Target, a bacteriophage protein from Burkholderiaceae: MLPNRLNSRIADVICQTIAEERSAADTTSPAWRERCEVAQVAMFTDSDRRIFLSSIAHRRGEAAANALEQSADALRTQAIFKLARKPS

Starting binder, a nanobody: QVQLQESGGGLVQAGDSLRLSCTTSGSTYSIKAHGWFRQAPGEEREFGASILRNGRTNYADSVKGRFTISRDNAKNTVYLQMNSLKAEDTAVYYCAAFRNVGGSRDSVIFYWGQGTQVTVSS

Co-folded model of the target and the binder:
Amino acid sequence: MLPNRLNSRIADVICQTIAEERSAADTTSPAWRERCEVAQVAMFTDSDRRIFLSSIAHRRGEAAANALEQSADALRTQAIFKLARKPS
Amino acid sequence: QVQLQESGGGLVQAGDSLRLSCTTSGSTYSIKAHGWFRQAPGEEREFGASILRNGRTNYADSVKGRFTISRDNAKNTVYLQMNSLKAEDTAVYYCAAFRNVGGSRDSVIFYWGQGTQVTVSS
């Protein structure tokens, strides 16, 4: 059985990933702001994610919300697989 | 219940290609992603590639450009096409997948195959 606090571990991995990327990024760029938004969504619980993506859909359209969700799911999936362990 | 079965491993020579298959059976509807991992003797398990439900892929730097992950939804099968194989690719290759518990992103269940051996001789 996986650890009960898996979401906080996933968030830690995402934070580490973003910290590593920051050292080589132009942090004033729109691209960096978008990357930070992706990381934020990737770390949300289900309720916070739904609220945030609904706001994005309202403000920026469904296509933007869908693209953000897809990028966040990719980042979260990478983090989940980094935590994956060979069964012992 | 989800079960993963790898196949396609074997002994090949450096420079050869090989395609691994991972067939998923059971309740496949809830699977969010599949991944391929590998483990050489005495080494820790290494991530190789992943494919999300929406088709987006990701690769480790060590295999990028040589390995391709793909999926055939009709066959519930994920493939790893391995080209330009090197001796350092010798490992047991494991298919993995995960799903969320009860639709919650806060809980993850992993599934692992038994592994298939790939041996690359020079």

The site lay on the target's helical stretch from Asp73 to Phe81 and on neighboring loops, including the N-terminal one. Binder residues Ala33, Phe37, Phe47, Ser50, Phe98 and Phe110 initially gathered around target Phe81, while the binder's CDR3 loop reached toward target Leu6, Arg76 and Ile80. Numbering is sequential along each chain.

All structures and binding outcomes described here were predicted, and none was measured. Each variant was compared with the parent sequence, meaning the best design up to that point.

## Variant 1: positions 52 and 98

With leucine 52 changed to phenylalanine and phenylalanine 98 to leucine, the binder was a weaker predicted hit than the parent sequence. Leu52 had rested on target Asp73, Ala74 and Thr77, and Phe98 on target Thr77, Ile80 and Phe81. No reliable pose emerged, so crowding at 52 and lost packing at 98 were only possible explanations.

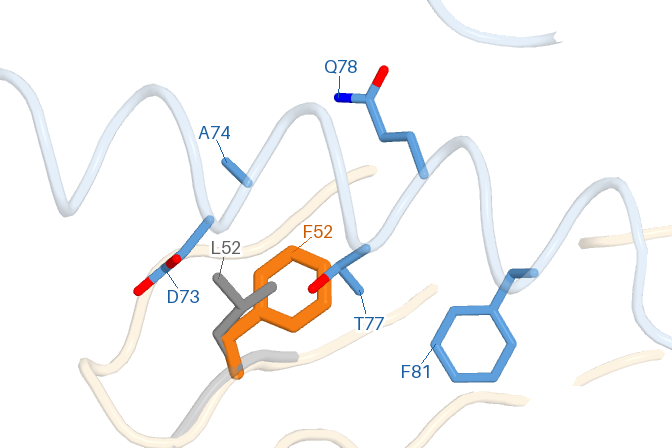
Leucine 52 to phenylalanine, laid onto the earlier pose near target Asp73, Ala74 and Thr77, with the old side chain gray, the new orange and target residues blue. Here and below, any dashes link polar atoms that lie close in one sampled model; a bond that most other predictions lack is treated as absent in the text.

## Variant 2: positions 35 and 108

Replacing glycine 35 with leucine and valine 108 with glutamine was predicted to make a far poorer binder. Gly35 had grazed target Phe81, and Val108 had lain against target Leu2, Leu6 and Ile80. The variant could not be placed confidently. Leucine may have lacked room, or polar glutamine may have suited that hydrophobic patch badly.

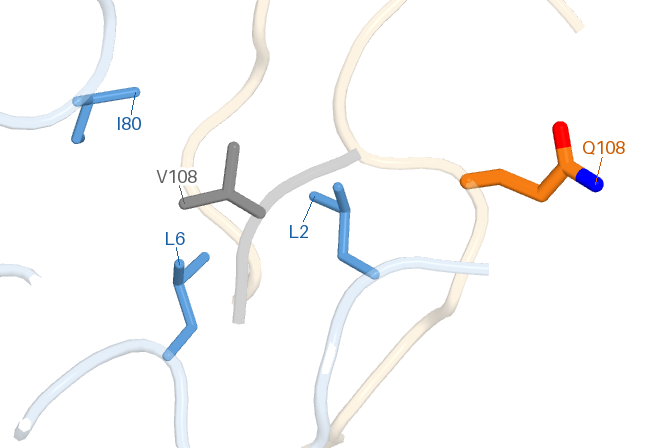
Valine 108 to glutamine, laid onto the earlier pose beside target Leu2, Leu6 and Ile80.

## Variant 3: positions 56 and 104

The variant carrying arginine 56 to isoleucine and serine 104 to asparagine was expected to bind more strongly, and it became the parent sequence. Arg56 had hydrogen-bonded to target Ser71 and touched Ala74; isoleucine met target Gln70 instead. Ser104 had brushed target Asp46, whereas asparagine settled on target Thr45. Binder Asn100 gained a hydrogen bond to target Arg76, but binder Phe47 and Phe110 left target Phe81, so the contacts only partly explained the gain.

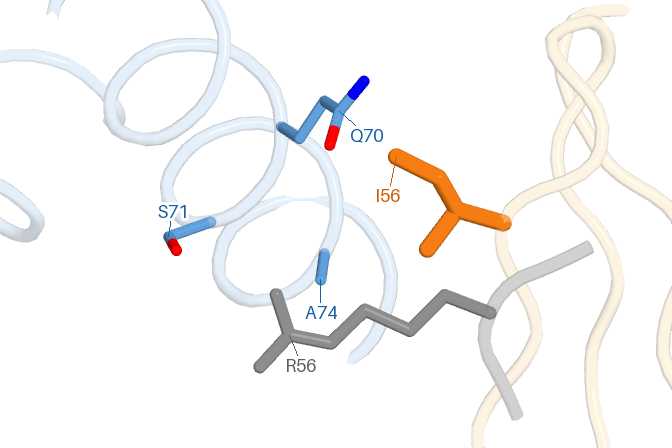
Arginine 56 to isoleucine, with target Gln70, Ser71 and Ala74.

## Variant 4: positions 104 and 110

Together, asparagine 104 to tyrosine and phenylalanine 110 to valine seemed unfavorable to predicted binding. Tyr104 lost the contact with target Thr45 and found no steady substitute. Phe110 had spanned target Ile80 and Ala84, but the shorter valine reached only Ala84. Binder Asn100 also lost its hydrogen bond to target Arg76.

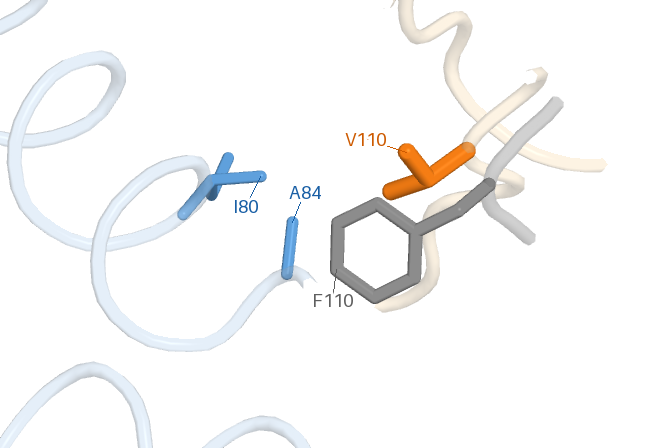
Phenylalanine 110 to valine, with target Ile80 and Ala84.

## Variant 5: positions 33 and 56

Changing alanine 33 to threonine and isoleucine 56 to histidine gave a much weaker predicted hit. Ala33 had touched target Phe81, and Ile56 target Gln70. Branched threonine might have crowded the target's ring, but without a dependable pose neither replacement could be singled out.

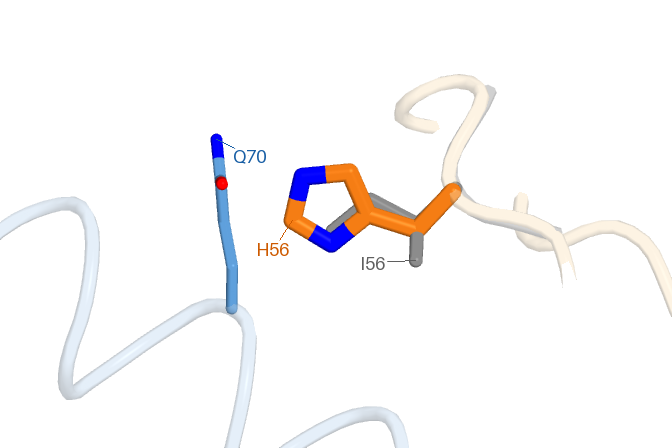
Isoleucine 56 to histidine, laid onto the earlier pose beside target Gln70.

## Variant 6: positions 50 and 107

Serine 50 to proline with serine 107 to alanine was predicted to leave a poorer binder. Position 50 moved from target Phe81 to Thr77 and Gln78, while position 107 still only skimmed target Leu6. The pose shifted, perhaps because proline constrained the backbone. Binder Asp106 gained a salt bridge to target Arg76, but binder Asn58, Asn100 and Asn104 lost their contacts with target Gln78, Arg76 and Thr45, respectively.

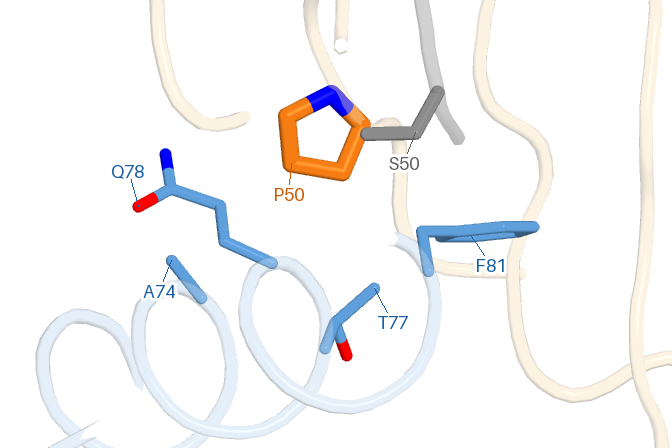
Serine 50 to proline, with target Thr77, Gln78 and Phe81.

## Variant 7: positions 96 and 106

The variant with alanine 96 to tryptophan and aspartate 106 to glutamine was expected to bind far more weakly. Ala96 had lain just within reach of target Phe81. Asp106 had formed a salt bridge with target Arg5 and backbone hydrogen bonds with target Leu6 and Asn7. No trustworthy pose remained; tryptophan's bulk or the lost charge could have been responsible.

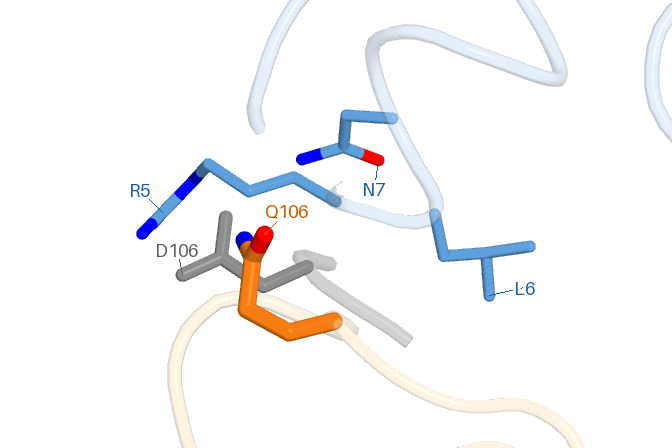
Aspartate 106 to glutamine, with target Arg5, Leu6 and Asn7.

## Variant 8: positions 98 and 100

Phenylalanine 98 to valine and asparagine 100 to arginine appeared strongly unfavorable to modelled binding. The pose became uncertain. Valine was probably too small to cover target Thr77, Ile80 and Phe81 as the ring had. Arginine also put a positive charge where Asn100 had hydrogen-bonded to target Arg76, inviting repulsion.

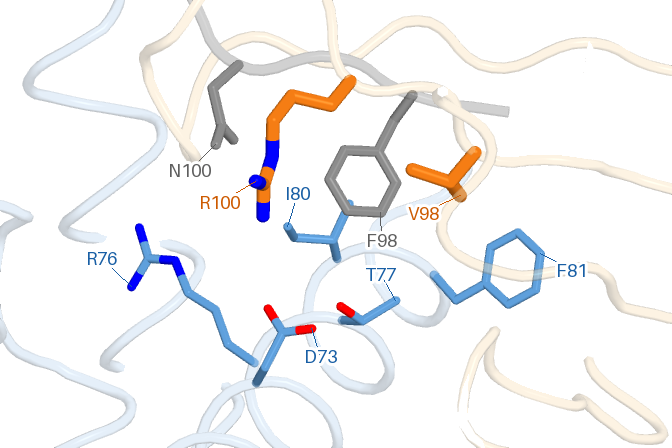
Phenylalanine 98 to valine and asparagine 100 to arginine, with target Arg76, Thr77, Ile80 and Phe81.

## Variant 9: positions 52 and 110

With leucine 52 to tyrosine and phenylalanine 110 to leucine, the binder was a weaker predicted hit. Tyr52 kept leucine's contacts with target Asp73 and Thr77, reached Ala74 and hydrogen-bonded to Asp73. Binder Arg105 gained a salt bridge to that same aspartate. However, Leu110 lost target Ile80, and binder Asn100 and Asn104 lost target Arg76 and Thr45. These losses apparently outweighed the new polar bonds.

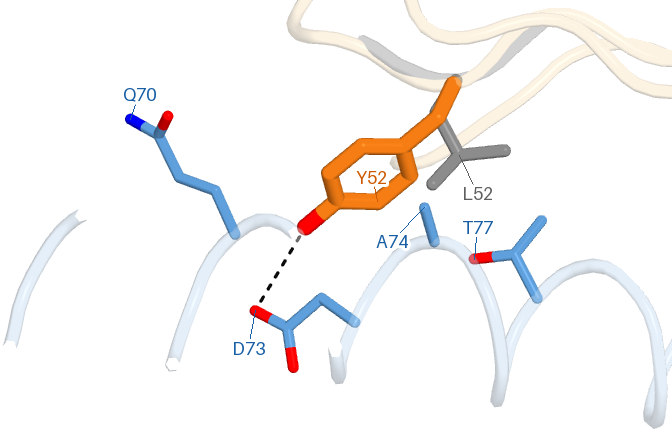
Leucine 52 to tyrosine, with the old binder laid onto the new pose near target Asp73, Ala74 and Thr77.

## Variant 10: positions 100 and 107

Asparagine 100 to glutamate and serine 107 to tyrosine were predicted to make a better binder, which became the parent sequence. Glu100 exchanged a hydrogen bond to target Arg76 for a salt bridge and also lay against target Ile80. Ser107 had scarcely reached target Leu6, whereas tyrosine leaned on target Arg5 and hydrogen-bonded to it. Both replacements suited an arginine partner, through opposite charge or a broad polar ring, and either may have helped.

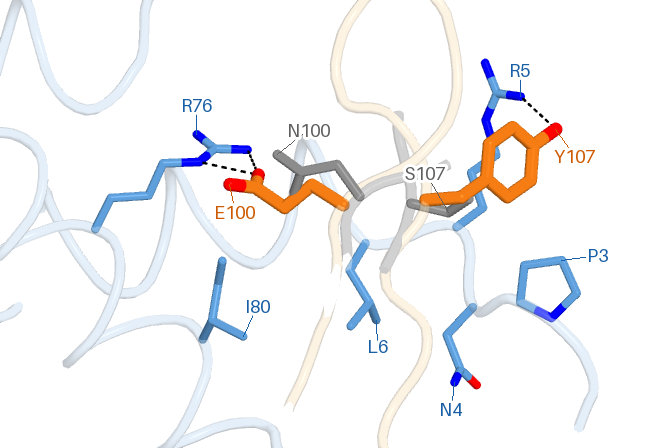
Asparagine 100 to glutamate and serine 107 to tyrosine, with target Arg5, Arg76 and Ile80.

## Variant 11: positions 98 and 110

The variant combining phenylalanine 98 to leucine and phenylalanine 110 to leucine was expected to bind much more weakly. Leu98 kept target Ile80 and Phe81 but lost Thr77, and Leu110 traded target Ile80 for Phe81. Binder Glu100 also left target Ile80, and binder Asp106 lost its salt bridge to target Arg5. Hydrophobicity alone seemed unable to substitute for the two broad rings.

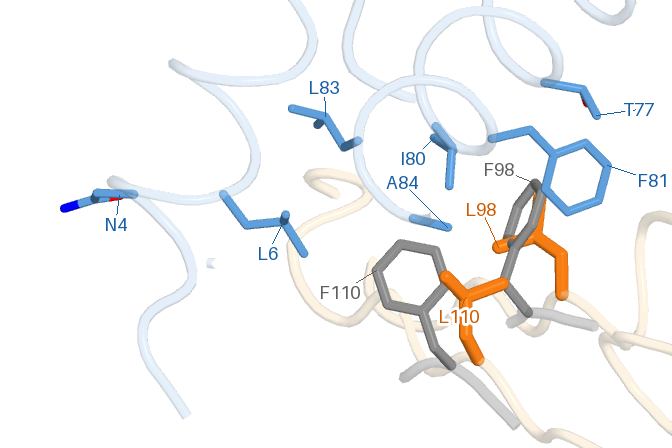
Phenylalanines 98 and 110 to leucine, with target Thr77, Ile80, Phe81 and Ala84.

## Variant 12: positions 31 and 52

Isoleucine 31 to valine with leucine 52 to threonine seemed favorable to predicted binding, and both were carried forward. Position 31 had no steady target contact before or after. Position 52 moved from target Asp73 and Thr77 to Ala74 and Thr77, and binder Ala33 now reached Thr77 too, although binder Asp106 lost its salt bridge to target Arg5. The smaller threonine may have let the helix sit closer, but an indirect effect of Val31 remained possible.

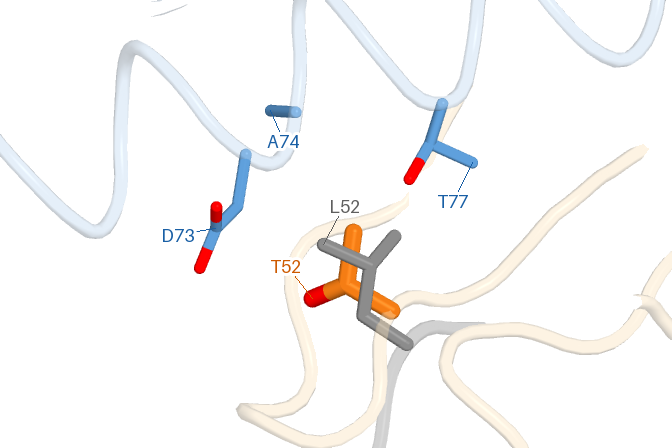
Leucine 52 to threonine, with target Asp73, Ala74 and Thr77.

## Variant 13: positions 57 and 100

Changing threonine 57 to alanine and glutamate 100 to phenylalanine gave a weaker predicted hit. Neither residue at 57 steadily touched the target. Phe100 kept target Ile80 but gave up the packing and salt bridge with target Arg76. Binder Asp106 paired with that arginine instead, apparently without making up the loss.

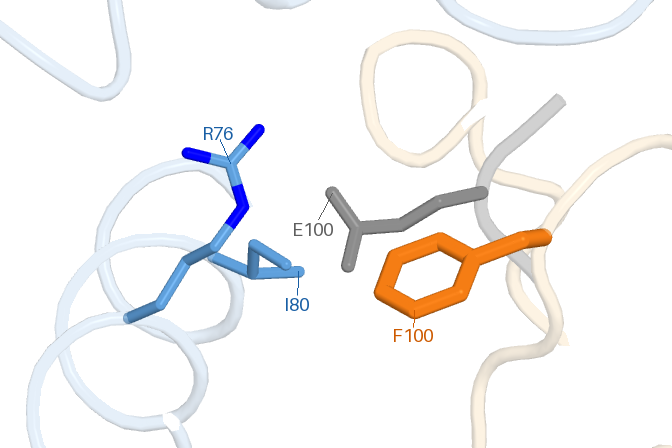
Glutamate 100 to phenylalanine, with target Arg76 and Ile80.

## Variant 14: positions 52 and 110

Threonine 52 to phenylalanine and phenylalanine 110 to leucine were predicted to leave a far poorer binder. Phe52 exchanged target Ala74 for Asp73. Of target Leu6, Ile80 and Ala84, position 110 retained only Ala84. Binder Ala33, Phe47 and Glu100 lost target Thr77, Phe81 and Ile80, respectively, suggesting a looser fit along the helix.

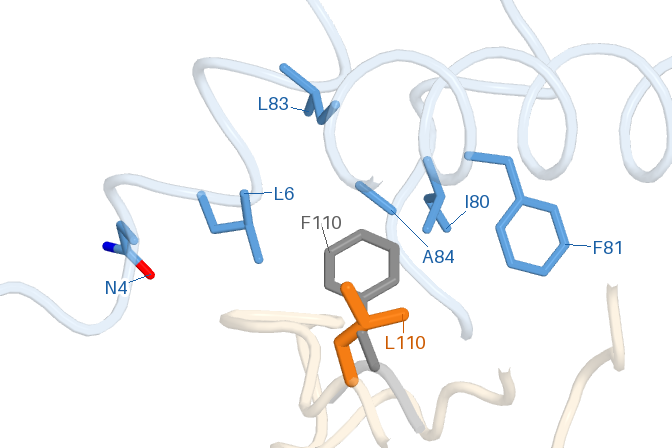
Phenylalanine 110 to leucine, with target Leu6, Ile80 and Ala84.

## Variant 15: positions 98 and 100

The variant with phenylalanine 98 to leucine and glutamate 100 to phenylalanine was expected to bind far more weakly. Leu98 still touched target Thr77, Ile80 and Phe81, but Phe100 had no salt bridge to target Arg76. Binder Thr52 and Trp112 lost target Thr77 and Ala84. The drop exceeded that of variant 13, which shared Phe100, suggesting that leucine filled position 98 less well despite keeping the same partners.

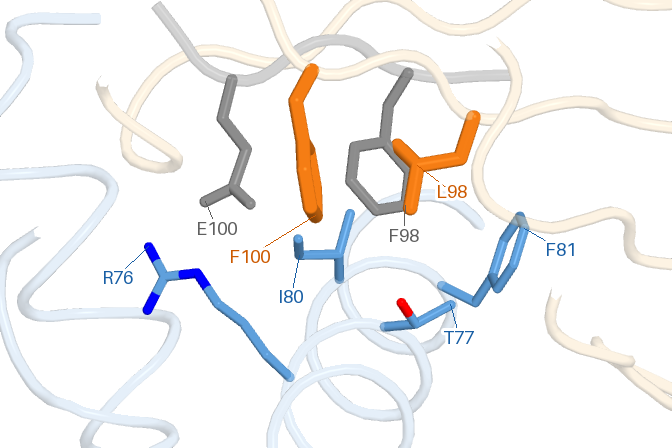
Phenylalanine 98 to leucine and glutamate 100 to phenylalanine, with target Arg76, Thr77, Ile80 and Phe81.

## Variant 16: positions 52 and 101

Threonine 52 to phenylalanine with valine 101 to proline appeared strongly unfavorable to modelled binding. Thr52 had fitted against target Ala74 and Thr77, while Val101 had only grazed target Pro3. No convincing pose was found. The ring may have crowded the helix, or proline may have distorted the binder's CDR3.

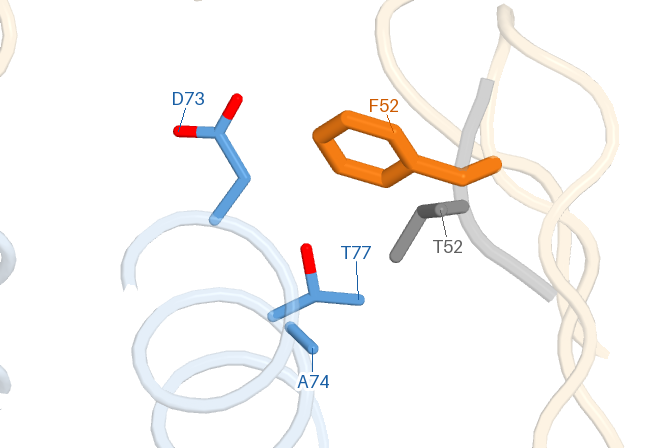
Threonine 52 to phenylalanine, with target Asp73, Ala74 and Thr77.

## The resulting design

Variant 12 was the best overall, with this sequence: QVQLQESGGGLVQAGDSLRLSCTTSGSTYSVKAHGWFRQAPGEEREFGASITRNGITNYADSVKGRFTISRDNAKNTVYLQMNSLKAEDTAVYYCAAFREVGGNRDYVIFYWGQGTQVTVSS

It carried the replacements Val31, Thr52, Ile56, Glu100, Asn104 and Tyr107. It was predicted to bind far better than the starting design, and its interface was modelled with confidence.

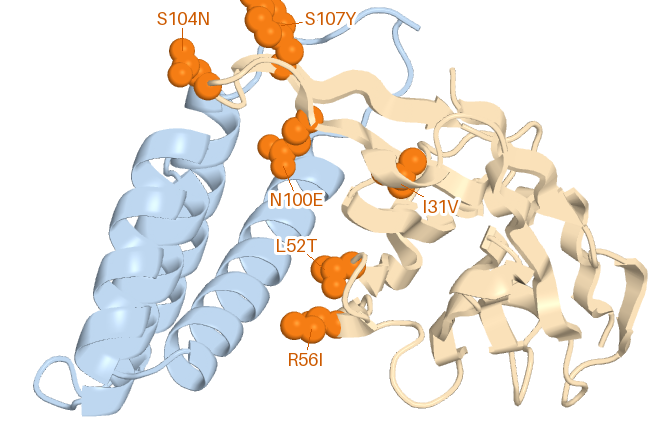
The final complex, with the target pale blue, the binder pale orange and side chains differing from the start as orange spheres.

The predictions favored hydrophobic cover over target Ile80 and Phe81. Binder Phe98 touched both, Phe37 and Phe47 met Phe81, and Val108 and Phe110 bridged target Ile80 and Leu6. They also favored a compact residue such as threonine at binder position 52, against target Ala74 and Thr77, and a negative charge at 100, opposite target Arg76. At the edges, binder Ile56 rested on target Ala74 and Asn104 on target Thr45, while Arg105 formed a salt bridge with target Asp46. Binder Tyr107 lay along target Pro3 to Arg5, flanked by backbone hydrogen bonds from binder Asp106 and Val108.

The predictions disfavored smaller side chains at binder positions 98 and 110, aromatic rings at 52, and arginine or phenylalanine at 100. More tentatively, they argued against added bulk at 33, 35 and 96 or proline at 50, all near target Phe81. Because every replacement came paired with another, the preferences that recurred across variants were the best supported.